# Designing a binder for a VCBS repeat-containing protein

The edge of a β-strand poses a chemical problem: its backbone needs hydrogen-bond partners, while the greasy side chains beside it favor shelter from water. A binder must meet both needs in one geometry. Such a site is offered by our target, a VCBS repeat-containing protein from the Asgard group, possibly a single domain of it.

Target sequence: MVQGVSAVSSRFQVTIENAYYADVDGDGQEDDVIIEYLCEVTEGYKSPSKTDFYFTLTLPSGAQLLAMVTLVGKFDTIRIRLTWFDSAWESGWYNVLIDALAFGGSVYGYTTDSYDFDPPTGSGTGDPHIKVTVL

Starting minibinder, 63 residues: MKKKFREFVFKPLSEEEEKDLEKALKRIDEYDKEVEKELEKVGPDEIVIFAYLIPKIKGLKLQ

Structure prediction before any mutation:
């Protein structure tokens, strides 16, 4: 393909593989958002040394929650779960957007992905916090 | 080759810190300094992951 070098870098990609909600802490409320995503360096390219992932979770009302995950170190492929506790308190469409910025001593590139999902009736407290896990 | 992973989640800003821009910026600067320290030290077989929740403006009414 002659086109793969638009504003979005072809040197690495993020893919949201799943976004859903669950009752992670077992308290009977399914108000936690789980985002599982893949980040991969395109074969033939050197890995960045630092990669920033900016997450924007947009609730049905338009309210937005923001989080950041920073990877320090080199990788070929990494799969990450972001658990966003107490973030799904509204009913309707949610959107998660990842903006990823990679650096290798200078800005290496930018890539992005987004994912729409529709959780059940929202009922949580709306006091979010996060946990990150490598899969 | 198997990578070693270490995950660090910074505590969210307190309600007081969220209301005070200077305190909030100072906490973010501290986060950035910790990231820079790991950039200088991380080995070829390591990945260190930092995470934090960027404060939402809870209950803020735009006037």
């Amino acid at each position: 393909m002659v086109q793969g070098v638009s504003a979005v870098s072809s040197r690495f990609q993020v893919t949201i593989e799943n976004a859903y909600y669950a009752d992670v802490d077992g308290d009977g409320q399914e108000d936690d958002v789980i985002i599982e995503y893949l980040c991969e360096v395109t074969e033939g390219y050197k890995s960045p040394s630092k990669t920033d992932f900016y997450f924007t979770l947009t609730l049905p009302s338009g309210a937005q929650l923001l989080a950041m995950v920073t990877l320090v170190g080199k990788f070929d492929t990494i799969r990450i779960r972001l658990t966003w506790f107490d973030s799904a308190w509204e009913s309707g469409w949610y959107n998660v957007l990842i903006d990823a910025l990679a650096f290798g001593g200078s800005v290496y590139g930018y890539t992005t992905d987004s994912y729409d999902f529709d959780p059940p009736t929202g009922s949580g407290t709306g006091d979010p916090h996060i946990k990150v896990t490598v899969l | 080759m198997k990578k070693k992973f270490r995950e660090f989640v910074f505590k969210p800003l307190s309600e007081e810190e969220e209301k005070d821009l200077e305190k909030a910026l100072k906490r973010i600067d501290e986060y950035d300094k910790e990231v820079e320290k790991e950039l200088e030290k991380v080995g070829p077989d390591e990945i260190v992951i930092f995470a934090y929740l960027i404060p939402k403006i809870k209950g803020l009414k735009l006037q």

All structures and binding effects here are computed, not measured.

The binder's second strand pairs with the target's backbone between Leu66 and Val72, with further contacts from its first strand and second helix. Each design makes substitutions in the best design so far and is compared with it; they carry forward only if it takes the lead.

## The paired strand and its neighbors

Does Leu53→Phe gain or lose affinity for the target? Neither; predicted affinity is about the same. Leucine in the second strand rests against target Trp84, Pro128 and Ile130. The larger ring also reaches target Leu65, Leu66 and His129, but binder Ile54 loses target Ala67. More contact need not mean a better fit, and leucine stays.

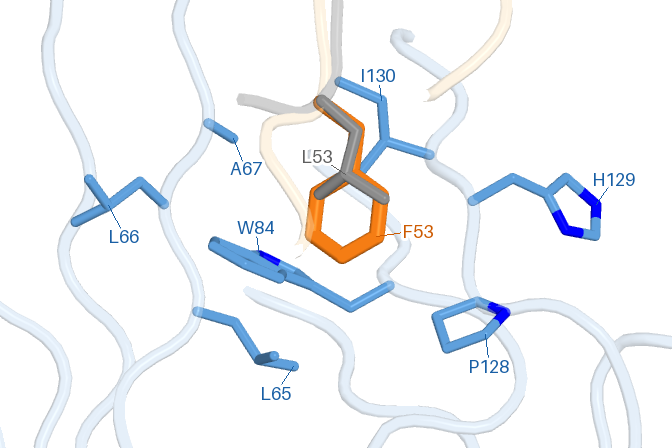
Leu53→Phe near target Trp84, Pro128 and Ile130, with the old side chain gray, the new one orange and target residues blue. Here and below, any dashes link polar atoms that lie close in one sampled model; the text goes by what most predictions agree on, which may be fewer bonds.

True or false: Phe5→Leu/Phe50→Ser would favor binding. False; it is predicted to disfavor binding strongly, and no reliable complex emerges. Phe5, in the first strand, touches target Ile78 and Val134, while Phe50, in the second, covers target Val72. Shrinking both probably sacrifices nonpolar surface, though their effects cannot be separated.

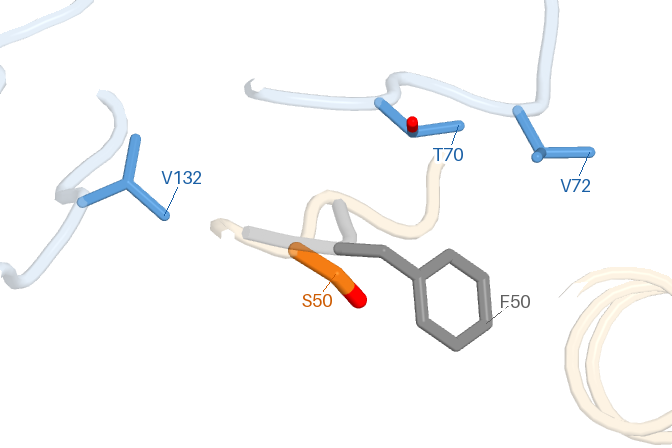
Phe50→Ser with target Thr70, Val72 and Val132.

Could Val48→Pro/Ile49→Ala give a tighter hold? No, the modelled hold is far looser, with no dependable placement. Val48 hydrogen-bonds backbone to backbone with target Val72, and Ile49 lies against target Leu71 and Val132. Proline lacks an amide hydrogen and alanine has little reach, so both pairing and packing may suffer.

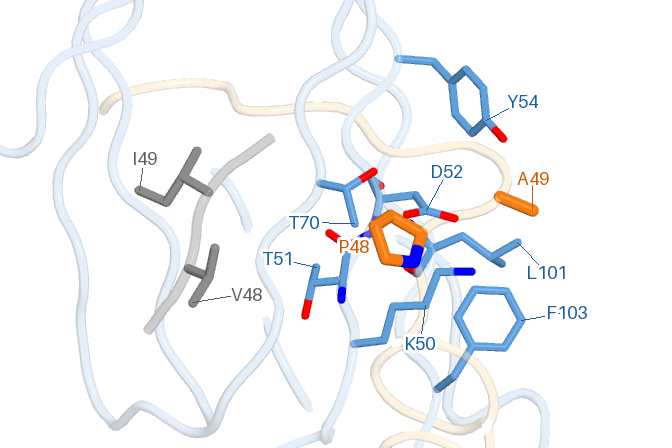
Val48→Pro/Ile49→Ala laid onto the earlier design's pose, with target Lys50, Tyr54 and Thr70.

Would skipping Lys3→Arg/Leu53→Phe mean missing a better binder? No, predicted binding falls sharply and the pose becomes uncertain. Phe53 alone was neutral, which points to Arg3, at least in this pairing. Lys3, in a loop, hydrogen-bonds to the backbone of target Lys74, and keeping its positive charge appears insufficient.

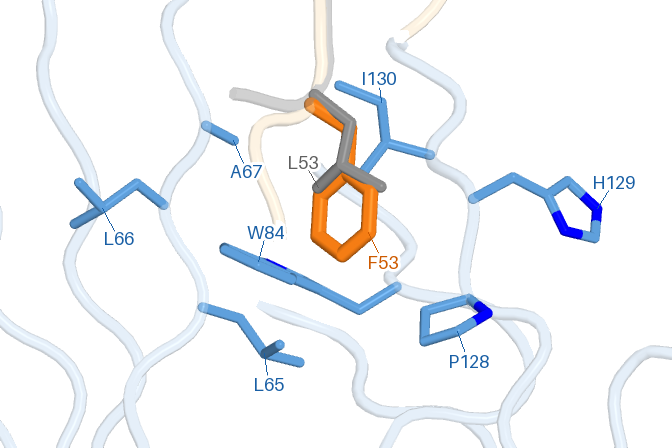
Leu53→Phe with target Leu65, Trp84 and Ile130.

Is binding increased, decreased or unchanged by Ile47→Lys/Val48→Ile? Greatly decreased, by prediction, with no trustworthy arrangement. Ile47 starts the paired strand against target Leu71 and Gly73. Lysine would bring charge to this nonpolar spot near target Lys74, a plausible liability, although the bulkier Ile48 could contribute.

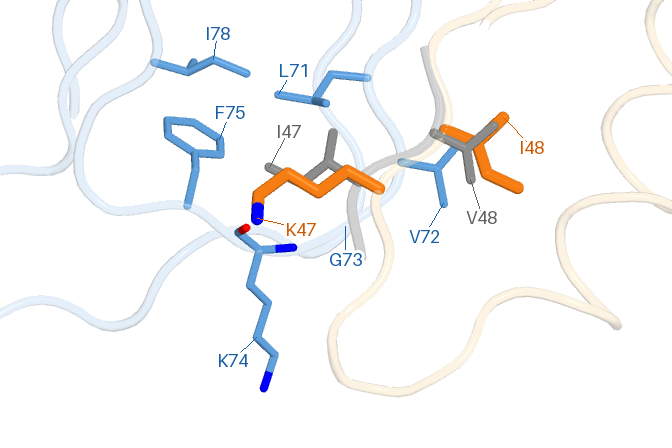
Ile47→Lys/Val48→Ile with target Leu71, Gly73 and Lys74.

Should we expect Phe5→Tyr to improve the binder? Yes, improvement is predicted, and this becomes the best design so far. The ring keeps target Val134 but leaves target Ile78. Elsewhere, binder Tyr31 gains a hydrogen bond to the backbone of target Thr70, and binder Tyr52 loses its packing against target Met68. That bond also appeared with the neutral Phe53, so the contacts do not clearly explain the gain.

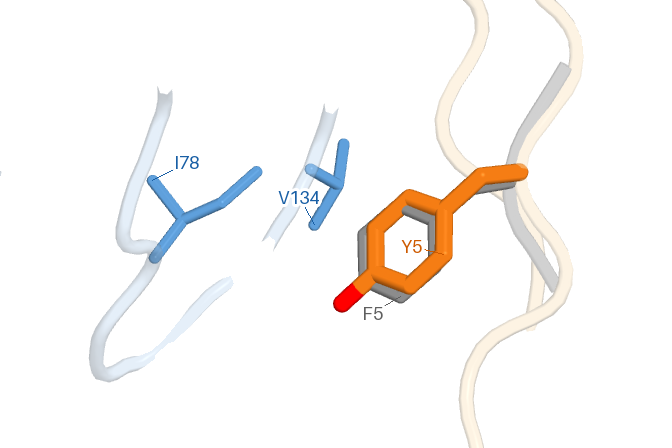
Phe5→Tyr with target Ile78 and Val134.

## Around target Leu71 to Lys74

With Tyr5 in place, does Lys3→Glu/Ile49→Tyr gain or lose affinity? It loses heavily in the prediction, leaving no credible bound structure. Glutamate cannot donate lysine's hydrogen bond to the backbone of target Lys74, and tyrosine may crowd the space Ile49 fills beside target Leu71 and Val132. Either could be responsible.

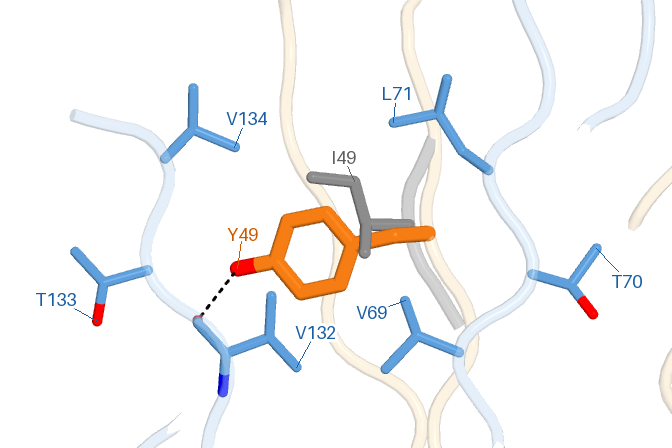
Ile49→Tyr with target Val69, Leu71 and Val132.

True or false: Val42→Phe would favor binding. False; computed binding is much weaker, and the binder finds no convincing position. Val42 sits in the loop before the paired strand, against target Val72 and Gly73. As the only substitution, the ring is responsible, perhaps because this turn has too little room.

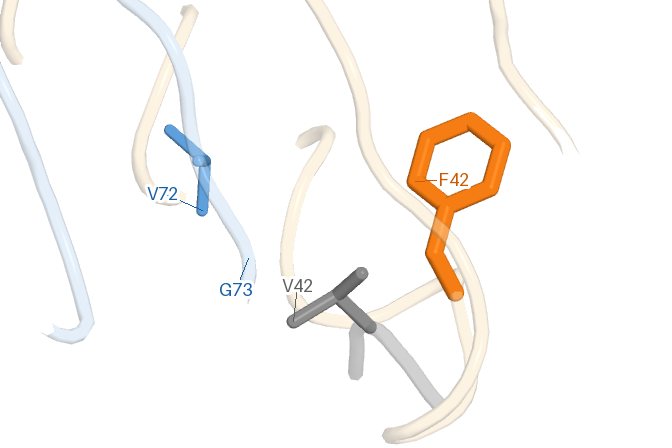
Val42→Phe with target Val72 and Gly73.

Could Lys3→Leu/Phe50→Leu tighten the hold? No, a far looser hold is predicted, without a reliable pose. Leucine at position 3 cannot make the side-chain hydrogen bond to target Lys74, and at position 50 it offers target Val72 less surface. This design alone cannot tell us which matters.

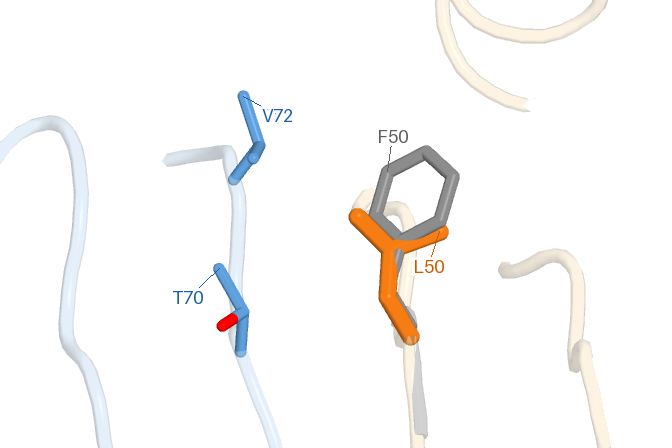
Phe50→Leu with target Thr70 and Val72.

## The middle of the strand and the helix

Would we overlook a better binder by dropping Ile47→Thr/Ala51→Pro? No, modelled binding declines steeply. Thr47 keeps target Leu71 and Gly73 and adds a hydrogen bond to the backbone of target Lys74. Mid-strand, where alanine only grazed the target, proline presses against target Ile130 and Val132. Binder Tyr31 loses its packing and backbone bond with target Thr70, suggesting that a distorted strand may displace the helix.

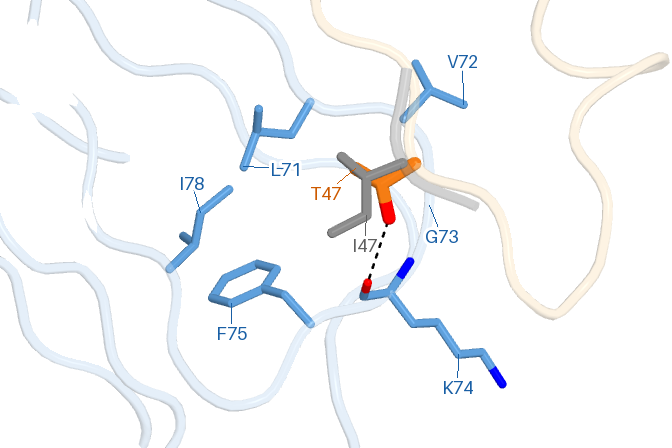
Ile47→Thr with target Leu71, Gly73 and Lys74.

How would you classify the effect of Val35→Ala/Lys58→Pro on binding? As a large predicted decrease. Val35, on the helix, meets target Lys50 and Thr70, whereas alanine makes no lasting contact. Position 58, in a loop, contributes little directly in either form. Binder Tyr31 loses its hydrogen bonds to target Thr70, so the helix may need valine's support, though proline could also matter.

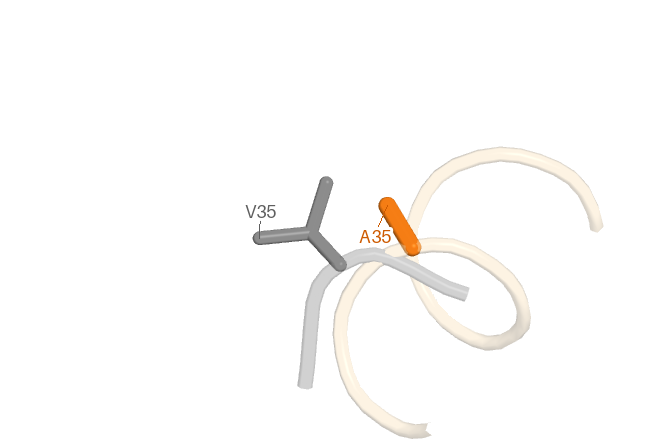
Val35→Ala with the old binder laid onto the new pose and no target residue close enough to draw.

If we introduce Lys3→Glu/Ala51→Glu, should the binder improve? No, expect a large decline. The bond from position 3 to target Lys74 disappears, and Glu51 lies against target Ile130 and Val132, where shielding a charge from water is probably costly. Binder Tyr5 also loses target Val134.

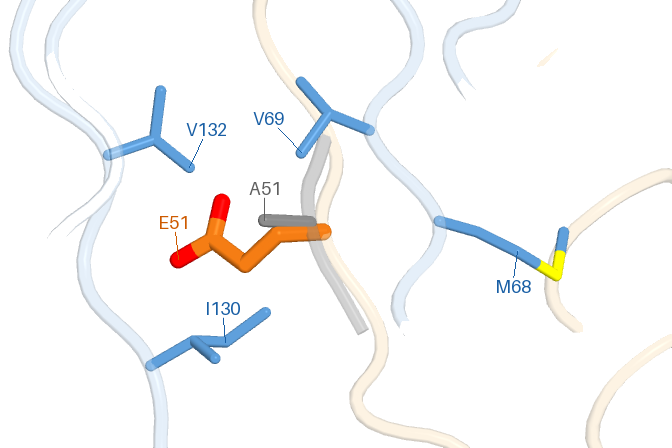
Ala51→Glu with target Val69, Ile130 and Val132.

## The flanks of the interface

Does affinity rise or fall with Glu7→Tyr/Glu40→Lys? It rises in the prediction, and both substitutions carry forward. In the first strand, Glu7 touched only target Val132; tyrosine spans target Val132, Thr133 and Val134 and hydrogen-bonds to the last one's backbone. Helix position 40 stays clear of the target, but binder Glu36 gains a salt bridge with target Lys50. The ring's coverage is the likelier cause, though it is not isolated.

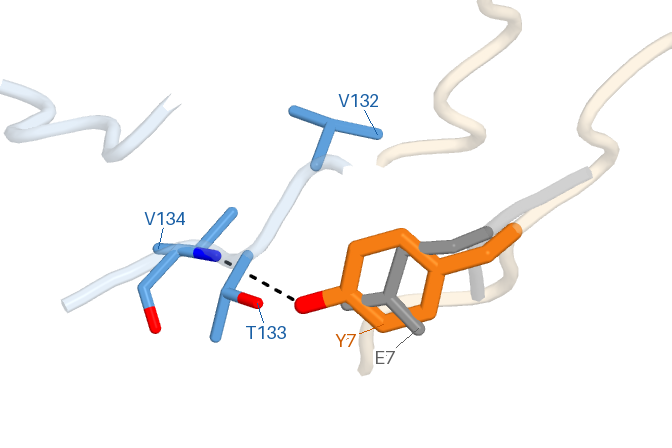
Glu7→Tyr with target Val132, Thr133 and Val134.

True or false: Leu53→Phe/Gln63→Tyr would favor binding. False; predicted binding is essentially unaffected, so neither is kept. Phe53 adds target Leu65. At the binder's tail, where glutamine only brushed target Asp99, tyrosine hydrogen-bonds to it and meets target Tyr54 and Leu101. Losing the Glu36 salt bridge and binder Ile54's contact with target Ala67 may offset these gains.

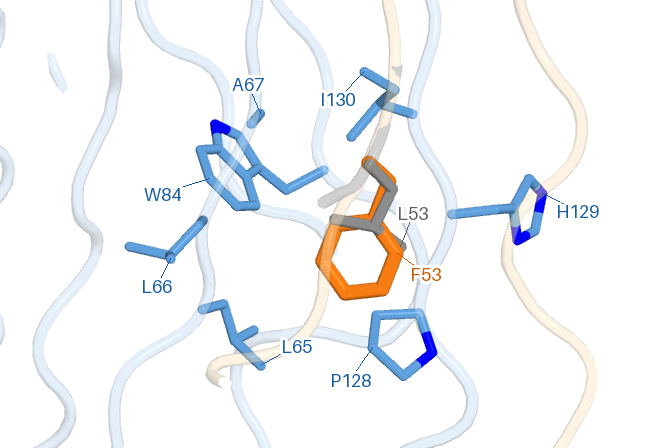
Leu53→Phe with target Leu65, Trp84 and Pro128.

Might Ile47→Ala/Gln63→Leu strengthen the hold? No, the modelled hold stays similar, and the pair is set aside. Alanine largely withdraws from target Leu71 and Gly73, while Leu63 finds target Leu66 and binder Val9 reaches target Ile130. Either Ile47's bulk is dispensable or the new contacts compensate.

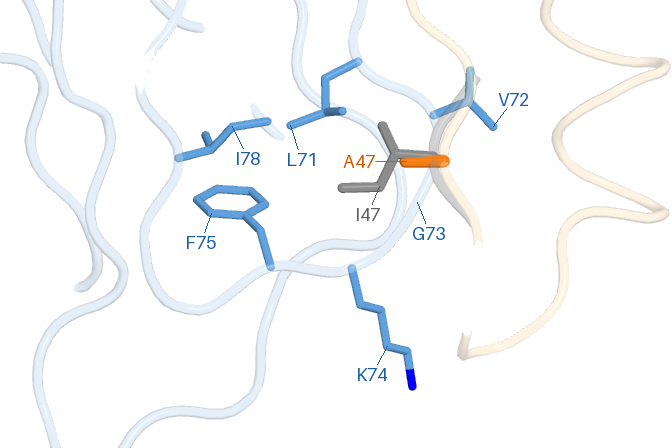
Ile47→Ala with target Leu71, Val72 and Gly73.

## The surface from target Met68 to Val72

Would leaving out Phe50→Leu/Leu62→Ala cost us a better binder? Yes, it is predicted to bind better and becomes the best design so far. Leu50 keeps the backbone bond to target Thr70 but releases target Val72, which binder Glu38 now touches. Position 62, in the tail, has no persistent target contact before or after. Binder Val9 and Pro12 gain target Ile130 and His129, suggesting a subtle reseating that neither substitution can claim alone. Leu50's acceptance here also casts suspicion on Leu3 in their earlier pairing.

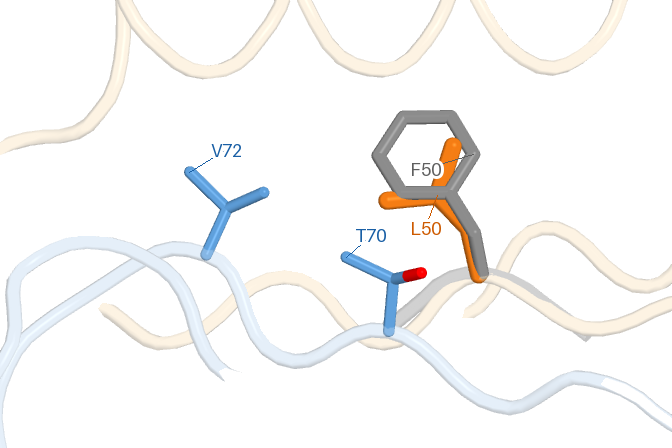
Phe50→Leu with target Thr70 and Val72.

Does Tyr31→His/Tyr52→Leu increase binding, decrease it or leave it unchanged? It decreases computed binding. On the helix, histidine retains target Met68 but loses tyrosine's packing and hydrogen bonds with target Thr70. In the strand, Leu52 keeps the backbone bond to target Met68 but loses the ring's contact. The shorter side chains probably leave this surface less well covered.

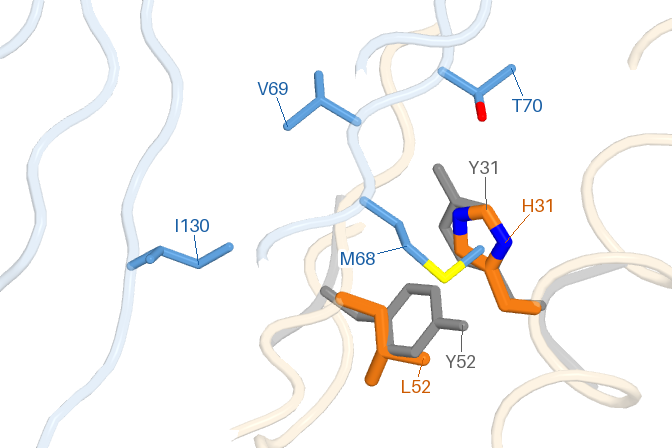
Tyr31→His/Tyr52→Leu with target Met68, Val69 and Thr70.

Should we anticipate improvement from Leu39→Met/Ala51→Leu? No, a steep decline is expected. Met39 preserves the helix's contacts with target Lys50 and Val72. Leu51 trades alanine's contact with target Val69 for target Ile130, Lys131 and Val132, while binder Tyr7 and Val9 lose packing along that stretch. Extra bulk at position 51 may wedge the first strand away.

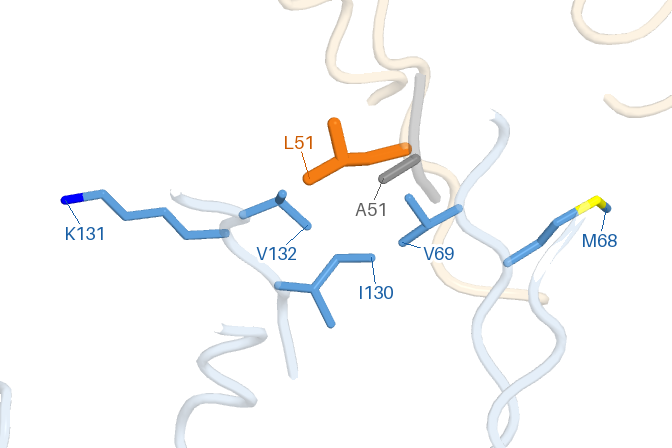
Ala51→Leu with target Val69, Ile130 and Val132.

Does Leu50→Ala gain or lose affinity? It loses a great deal of predicted affinity. The backbone bond to target Thr70 survives, yet binder Tyr31 loses target Met68 and its bond to the backbone of target Thr70. Leucine had no steady side-chain contact with the target, so its bulk may instead brace the binder's helix.

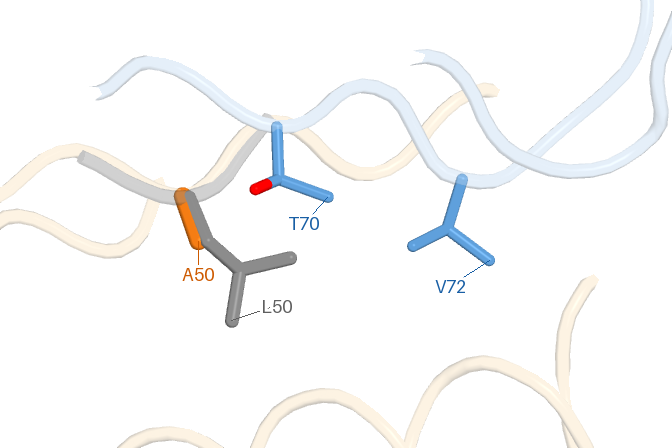
Leu50→Ala with target Thr70 and Val72.

## What this target wants

The best design overall carries Phe5→Tyr/Glu7→Tyr/Glu40→Lys/Phe50→Leu/Leu62→Ala. It is predicted to bind far better than the start, with a confidently modelled interface.

Final sequence: MKKKYRYFVFKPLSEEEEKDLEKALKRIDEYDKEVEKELKKVGPDEIVILAYLIPKIKGLKAQ

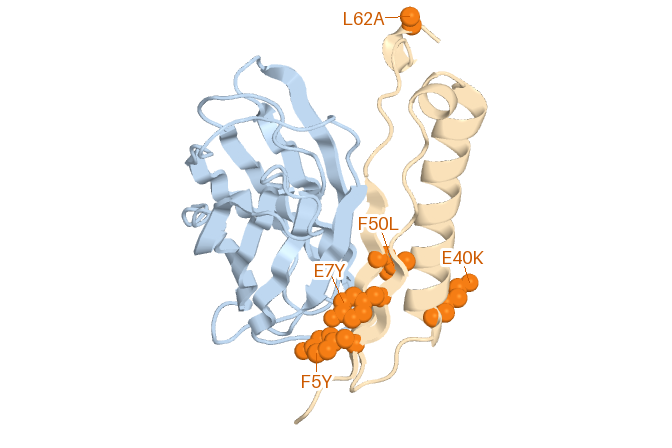
The final complex, with the target pale blue, the binder pale orange and side chains that differ from the start as orange spheres.

The predictions favor a regular strand in which binder positions 48, 50, 52 and 54 pair with the backbone of target Val72, Thr70, Met68 and Leu66. Its side chains should be mostly nonpolar and suitably sized: isoleucine at 49, alanine at 51, leucine's bulk at 50, and leucine or phenylalanine at 53 against target Trp84 and Ile130.

Around that strand, they favor binder Tyr5 and Tyr7 along target Val132 to Val134, Tyr31 and Val35 against target Thr70, Tyr52 against target Met68, a compact Val42, and Lys3 bonding to the backbone of target Lys74.

The clearest things to avoid are phenylalanine at binder position 42 and alanine at 50. Designs that replace Lys3, enlarge Ala51, or put proline or charge into the paired strand also fare poorly in the predictions, though that evidence comes from paired substitutions. Extra contacts from the binder's tail bring no evident benefit.